The target is a nucleotide-binding universal stress protein of the UspA family, from Paenibacillus.

Its sequence: MIYSKIVVAYDGSEISEKALDSAIKLAKLNHFSNLEIIHVIHIPKYVVGEAVYIPPVEINTDYSDHIVAQIQQSLLNLTNTHIEIRQGSPAQTILDYAEEVSADLIVIGSRGLNAISEFILGSVSHNVVQHAKIPVLVVK

The starting nanobody, numbered sequentially rather than by an antibody scheme: QLQLVESGGGLVQAGGSMRLSCAASGSISIFWMGWHRQAPGKQRELVAAIYNGGTKYDDSVKGRFTISRDNTKNTVYLQMNSLKVEDTAVYYCARFYGQPTSFAYWGQGTQVTVSS

Folding the sequences together gives this model.
Amino acid sequence: MIYSKIVVAYDGSEISEKALDSAIKLAKLNHFSNLEIIHVIHIPKYVVGEAVYIPPVEINTDYSDHIVAQIQQSLLNLTNTHIEIRQGSPAQTILDYAEEVSADLIVIGSRGLNAISEFILGSVSHNVVQHAKIPVLVVK
Amino acid sequence: QLQLVESGGGLVQAGGSMRLSCAASGSISIFWMGWHRQAPGKQRELVAAIYNGGTKYDDSVKGRFTISRDNTKNTVYLQMNSLKVEDTAVYYCARFYGQPTSFAYWGQGTQVTVSS
């Protein structure tokens, strides 16, 4: 099975680096494959009574450039690759982006930076697996 | 730090042509790159954007403007033909952190003035 549009979720963790490496290997199987690398800057929502509060968040270009530099180090000599940085709820944003770009595979690490337990999927990967309408490759 | 340097702007008569260049100090190969413009008293608007796998154009410039890139020189070009007075604006090069409507790193801008 050869995938034409692969979305890989990246958060800078060791597991997300492995996920990126796996996605790169899959993309190389077909020179016409596109690799989309999404990083989500998590913006929490707070509920007070019935009101939803979203705290103001300044866009931090230094942080975004740091993430970009880490990804570029892993992508040496690749073509047909694109970086997408978005703000939002991580799992929903990954799912929405994959649909927006008509991806045929999502690649994601089993856990993120704030992993709590080694026996279960992290909350983001669990949500993506549960709700995706396309194949999901979970990398351990 | 990334540097985006626009060049090629200036004065041109309506119906004429002009080519803008944007030289980047680092690799641009994995980014959407593009041009926005801002006319006096108006909001900045997307003109054209390019990625290795495709291009996007505002409807007002389709058929008249062509965006291209040279990854070996880390340079993006905007060829502007059949220029109209309403094309008068400051043109900004951008490196987008995502799709060409997303957050971007902006150049300083170059003035394009189309006289009647």

Every structure and outcome here is computed rather than measured, with each effect judged by comparing predicted interfaces.

Our first candidate changes F to L at position 103, in the binder's CDR3, where the phenylalanine rests against target I59. It ranks better and becomes the incumbent, the design we build on. Leucine keeps I59 and adds target I85 and Q87, perhaps because a smaller hydrophobic group settles in more closely. The pose shifts too: binder S102 gains a hydrogen bond to target E84 and binder Y105 meets target T61, while binder I30 lets go of target L75 and I83.

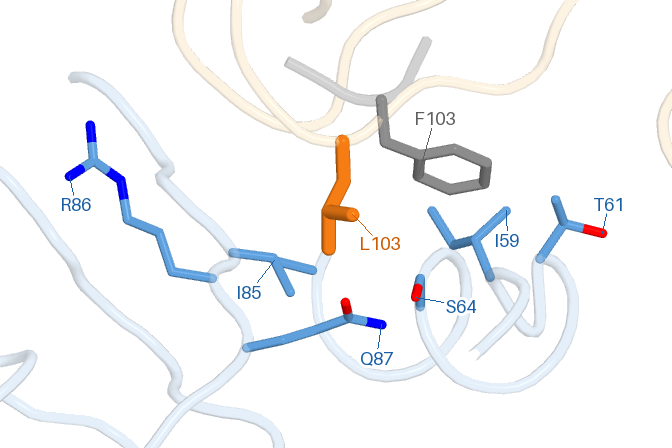
F to L at position 103, with the old side chain gray, the new one orange, and target residues including I59, I85 and Q87 blue. Dashes in these pictures mark polar contacts in a single prediction; the text counts only contacts that most of the models share.

Next, take G to R at position 98, a CDR3 glycine that grazes the target strand at H82, I83 and E84. This ranks worse. No reliable pose emerges, so we can only infer that a long side chain is awkward so near the strand.

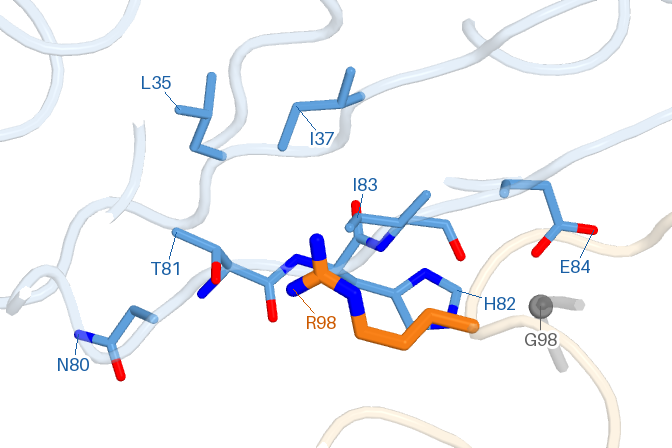
G to R at position 98, laid onto the incumbent's pose, near target H82, I83 and E84.

Now we combine W to Y at position 32, G to P at position 98, and Q to Y at position 99. The CDR1 tryptophan brushes target H82, the glycine skims the same strand, and the CDR3 glutamine lies against H82 with a backbone hydrogen bond to target E84. The set is predicted to be highly damaging and leaves the pose uncertain. Proline may constrain the loop badly, but we cannot separate the three effects.

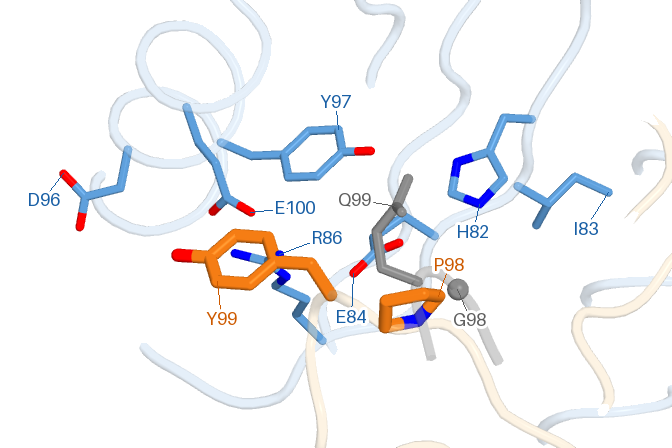
Q to Y at position 99 and G to P at position 98, laid onto the incumbent's pose, near target H82, I83 and E84.

Another candidate has N to S at position 52, Y to M at position 97, and Q to S at position 99. The CDR2 asparagine has no stable partner, and the glutamine touches target H82 and E84. The CDR3 tyrosine nestles among target I59, S64, V68 and I85, hydrogen-bonds to D65, and pairs its backbone with that of I85. The candidate ranks far worse, with no dependable pose. Losing so well connected a tyrosine is a plausible cause, though it is not isolated here.

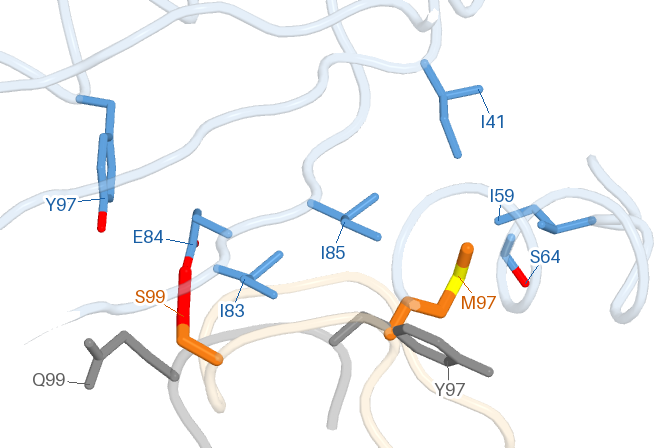
Y to M at position 97 and Q to S at position 99, with target I59, S64, E84 and I85.

What about Y to F at position 97 alone? This keeps the ring and removes the hydroxyl that can bond to target D65. The substitution is predicted to weaken binding greatly. The binder can no longer be placed with confidence, which suggests that the hydroxyl helps fix the loop against the target helix.

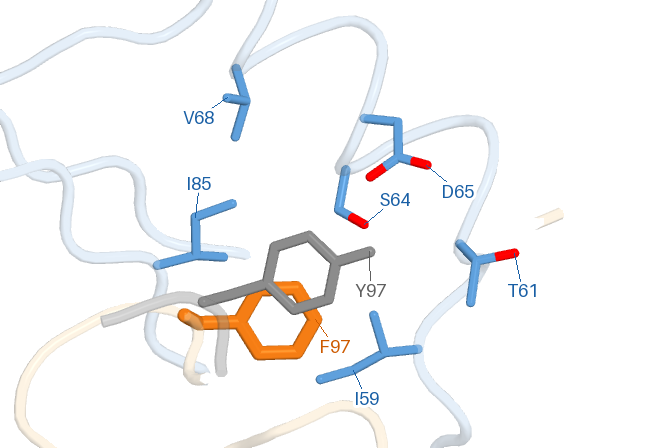
Y to F at position 97, among target I59, S64, D65, V68 and I85.

Over in CDR1, we try F to L at position 31, where the ring leans on target V68. This ranks far worse, and the pose is unresolved. Leucine is also hydrophobic, so the reach or flat face of phenylalanine may be what suits this patch of helix.

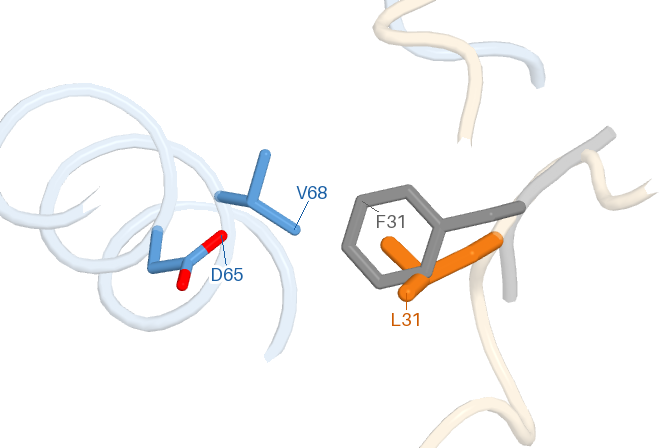
F to L at position 31, beside target D65 and V68.

Back in CDR3, Y to R at position 97 replaces the tyrosine that bonds to target D65 and touches I59, V68 and I85. The change is predicted to be very harmful, and it gives no trustworthy pose. Arginine could in principle pair with aspartate, but a flexible, charged chain is probably a poor substitute for a ring among nonpolar neighbours.

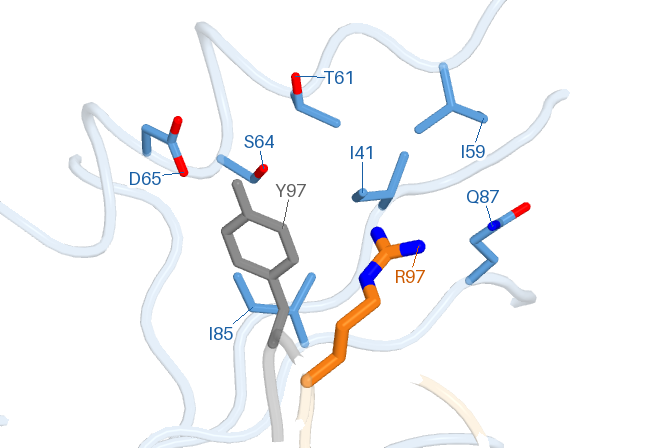
Y to R at position 97, with target I59, S64, D65 and I85.

With Y to L at position 97, an aliphatic side chain faces that same set of target neighbours. It ranks far worse, without a settled pose. Leucine offers neither the ring nor a hydrogen bond to target D65, so hydrophobic character alone appears insufficient.

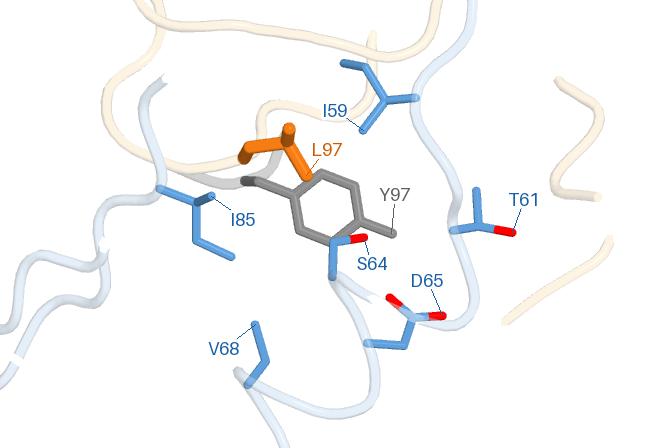
Y to L at position 97, with target I59, D65, V68 and I85.

Consider L to A at position 103, where the incumbent's leucine contacts target I59, I85 and Q87. We get a large predicted weakening of binding. There is no reliable pose to inspect, but a methyl group is presumably too short to bridge those residues.

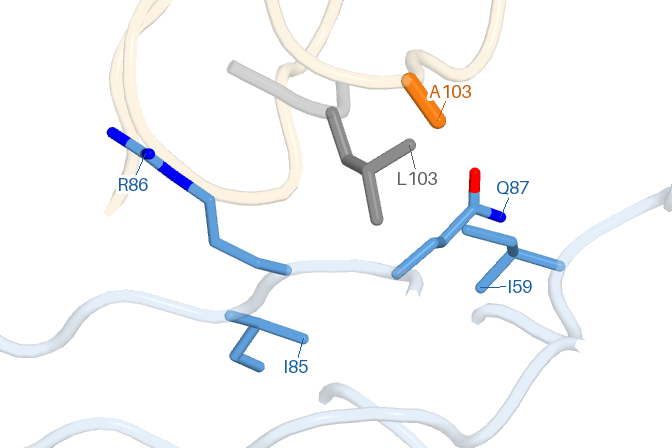
L to A at position 103, facing target I59, I85, R86 and Q87.

Next door, S to T at position 102 alters the serine that hydrogen-bonds to target E84. This is predicted to be severely damaging, and the pose becomes uncertain. Threonine retains a hydroxyl, so the trouble may be its extra methyl group, which could crowd the site or change the loop's preferred shape.

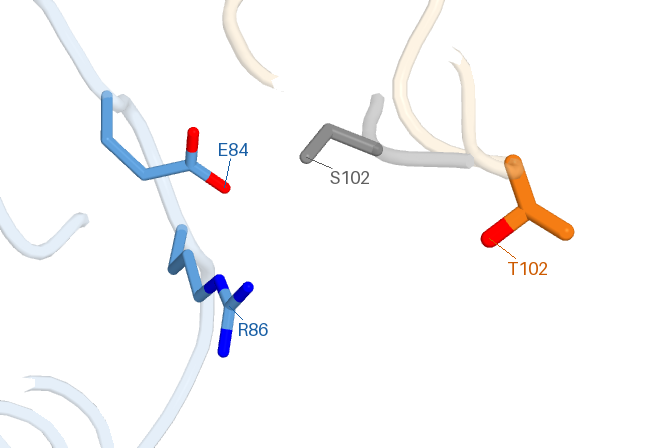
S to T at position 102, laid onto the incumbent's pose, near target E84 and R86.

The next candidate brings together I to M at position 30, Y to N at position 51, and N to T at position 52. The CDR1 isoleucine sits against target V68 and Q72, while neither CDR2 residue has a steady contact. The combination is predicted to be advantageous, and all three substitutions enter the incumbent.

Methionine only brushes target Q72, and the CDR2 pair still has no stable partner. Elsewhere, binder Q1 gains hydrogen bonds to target T61 and D62, while binder Q99 loses its backbone bond to target E84. Contacts at the substituted positions do not explain the gain, and no single change can take the credit.

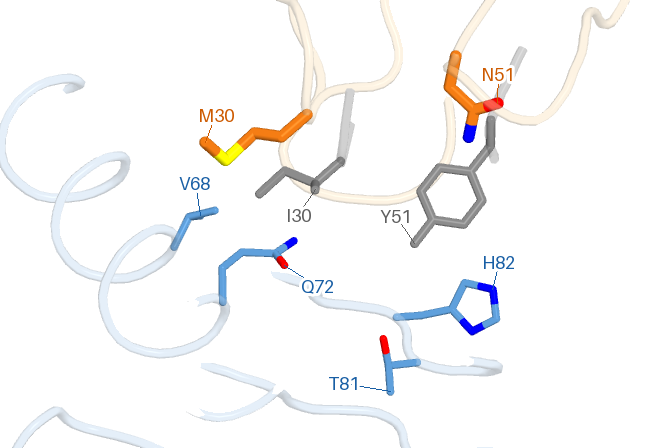
I to M at position 30 and Y to N at position 51, with target V68, Q72, T81 and H82.

From here we make A to I at position 104, a CDR3 alanine in faint contact with target I59. It ranks worse. Isoleucine still only grazes I59. Binder M30 gains contact with target Q72 and binder Q99 recovers its backbone bond, but binder Y97 loses target V68 and binder L103 loses its contact with target R86. The added bulk may nudge the loop without improving its own packing.

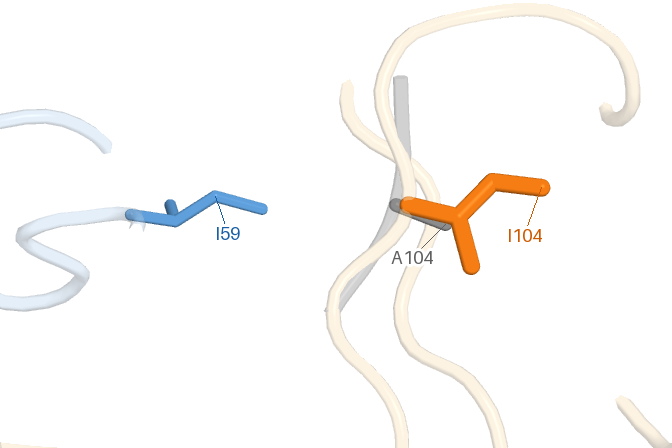
A to I at position 104, next to target I59.

Now take S to E at position 102, L to I at position 103, and Y to G at position 105. On the target, the serine bonds to E84, the leucine touches I59 and I85 through Q87, and the tyrosine meets T61. Together the substitutions rank far worse, with no convincing pose. Repulsion from E84, altered branching and a missing ring could each contribute.

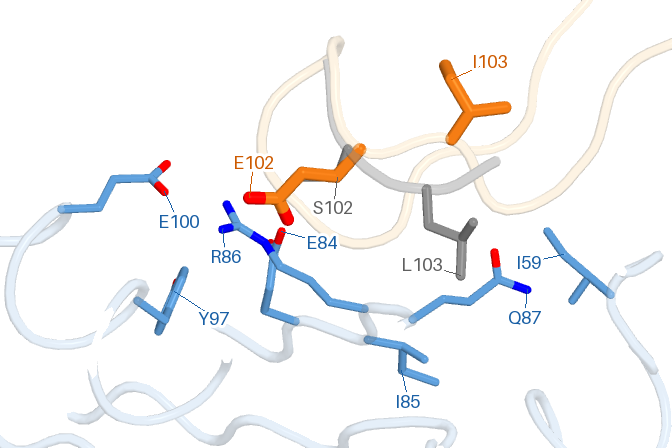
L to I at position 103 and S to E at position 102, laid onto the incumbent's pose, near target I59, E84, I85 and R86.

Another trio is M to N at position 30, Y to N at position 97, and S to N at position 102. The methionine skims target Q72, the tyrosine spans the site around target D65 and I85, and the serine bonds to target E84. This set is predicted to be very harmful, and its pose is unclear. The single substitutions of binder Y97 suggest that losing the tyrosine could be enough, although the other changes may add to it.

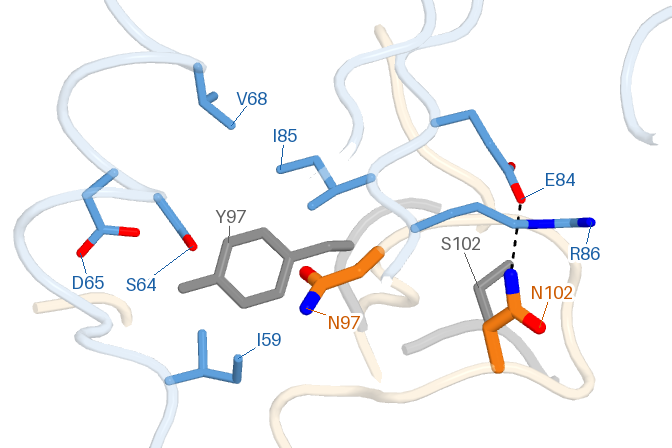
Y to N at position 97 and S to N at position 102, with target D65, V68, E84 and I85.

Here is L to I at position 103 by itself, at the contact with target I59, I85, R86 and Q87. It ranks far worse, and no firm pose results. The two side chains are isomers, so shape is the likely issue. Isoleucine branches right beside the backbone, whereas leucine and phenylalanine carry their bulk farther out.

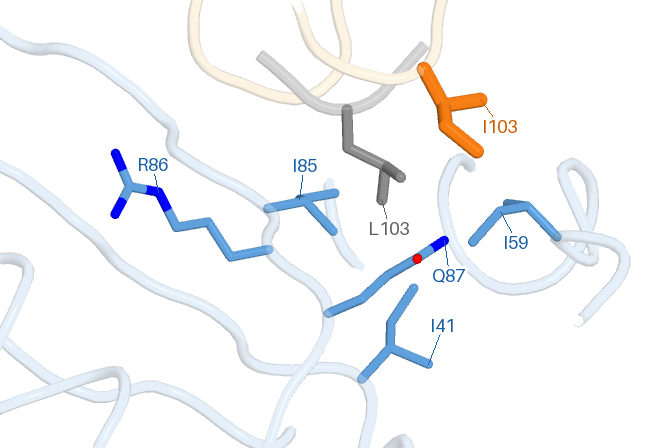
L to I at position 103, among target I59, I85, R86 and Q87.

We turn to Q to R at position 99, where the incumbent's glutamine makes only light contact with target H82 and E84. The substitution is predicted to strengthen binding, and we carry it forward. Arginine forms a salt bridge with target E36, lies against H82, and hydrogen-bonds to the target's own Y97. Its length and positive charge probably let it use an acidic partner that glutamine did not engage.

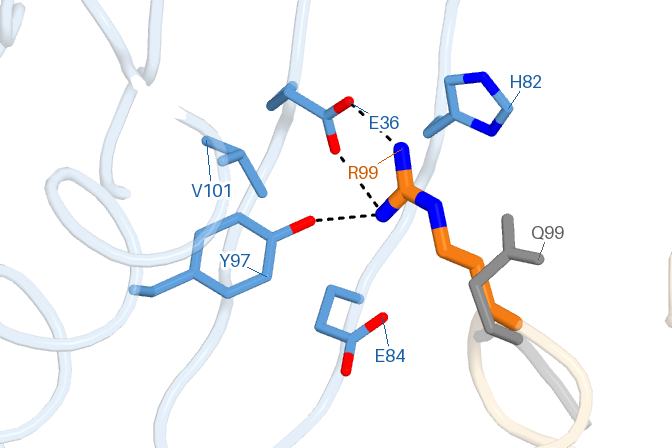
Q to R at position 99, with target E36, H82, E84 and Y97.

On that background come R to N at position 95, R to Y at position 99, and Y to S at position 105, all in CDR3. The arginines form salt bridges with target D65 and E36, respectively, and the tyrosine rests on target E58 and T61. The candidate ranks far worse. It adopts a different pose, in which binder Y99 makes backbone hydrogen bonds to target E84 and R86, while binder N95 and S105 find no lasting contact. Losing both salt bridges is a likely cost, but we cannot apportion the effect.

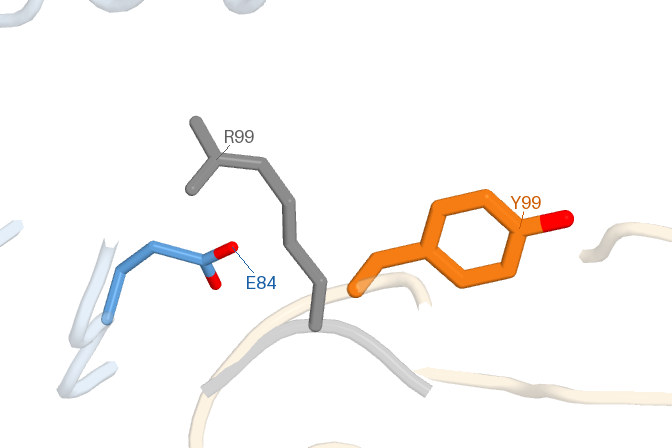
R to Y at position 99, with the incumbent laid onto the new pose, beside target E84.

Then we have G to E at position 98, where the glycine lightly touches target I83 and E84. This is predicted to be strongly damaging, leaving the binder's placement in doubt. Repulsion from E84 may contribute, but since arginine also loses ground here, limited room or a need for glycine's flexible backbone fits both results better.

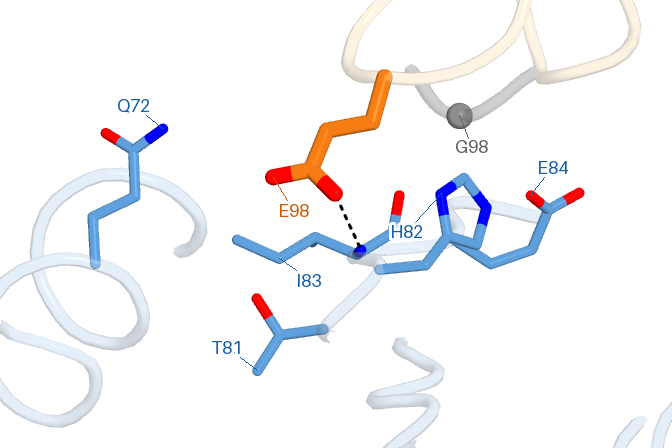
G to E at position 98, near target H82, I83 and E84.

The best design overall is therefore the incumbent carrying I to M at position 30, Y to N at position 51, N to T at position 52, Q to R at position 99, and F to L at position 103. It ranks far better than the start, and its interface is predicted with confidence.

Its sequence: QLQLVESGGGLVQAGGSMRLSCAASGSISMFWMGWHRQAPGKQRELVAAINTGGTKYDDSVKGRFTISRDNTKNTVYLQMNSLKVEDTAVYYCARFYGRPTSLAYWGQGTQVTVSS

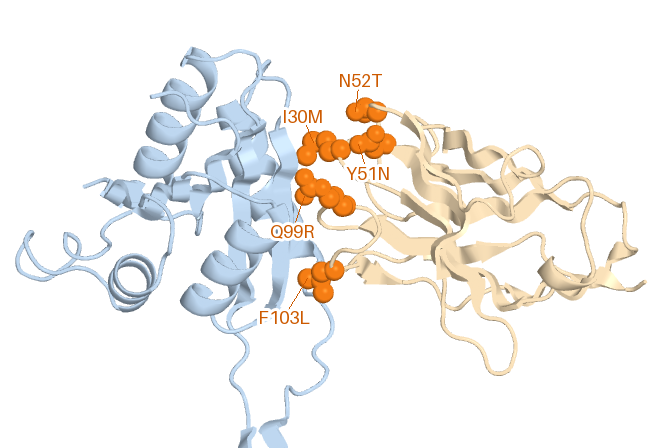
The whole final complex, with the target pale blue, the binder pale orange, and side chains that differ from the start as orange spheres.

So what does this target want? The predictions favor an interface carried mainly by CDR3. They call for tyrosine at binder position 97, packing between helix and strand while bonding to target D65 and the I85 backbone, and leucine at 103 against target I59 and I85 through Q87. Around these, they favor glycine at 98, serine at 102 for target E84, and arginine at 99 for target E36. In CDR1, phenylalanine at 31 is preferred against target V68. Binder R95 pairs with target D65 and binder Y105 covers target E58 and T61, though neither is tested alone, and the substitutions at 30, 51 and 52 are supported only as a group.

The predictions argue against large, charged side chains at binder position 98, extra bulk at 104, a very short side chain at 103, and branching next to the backbone at 102 or 103. They also caution against assuming that a conservative substitution is harmless: at this interface, removing a hydroxyl or moving a methyl group is enough to make a candidate rank far worse.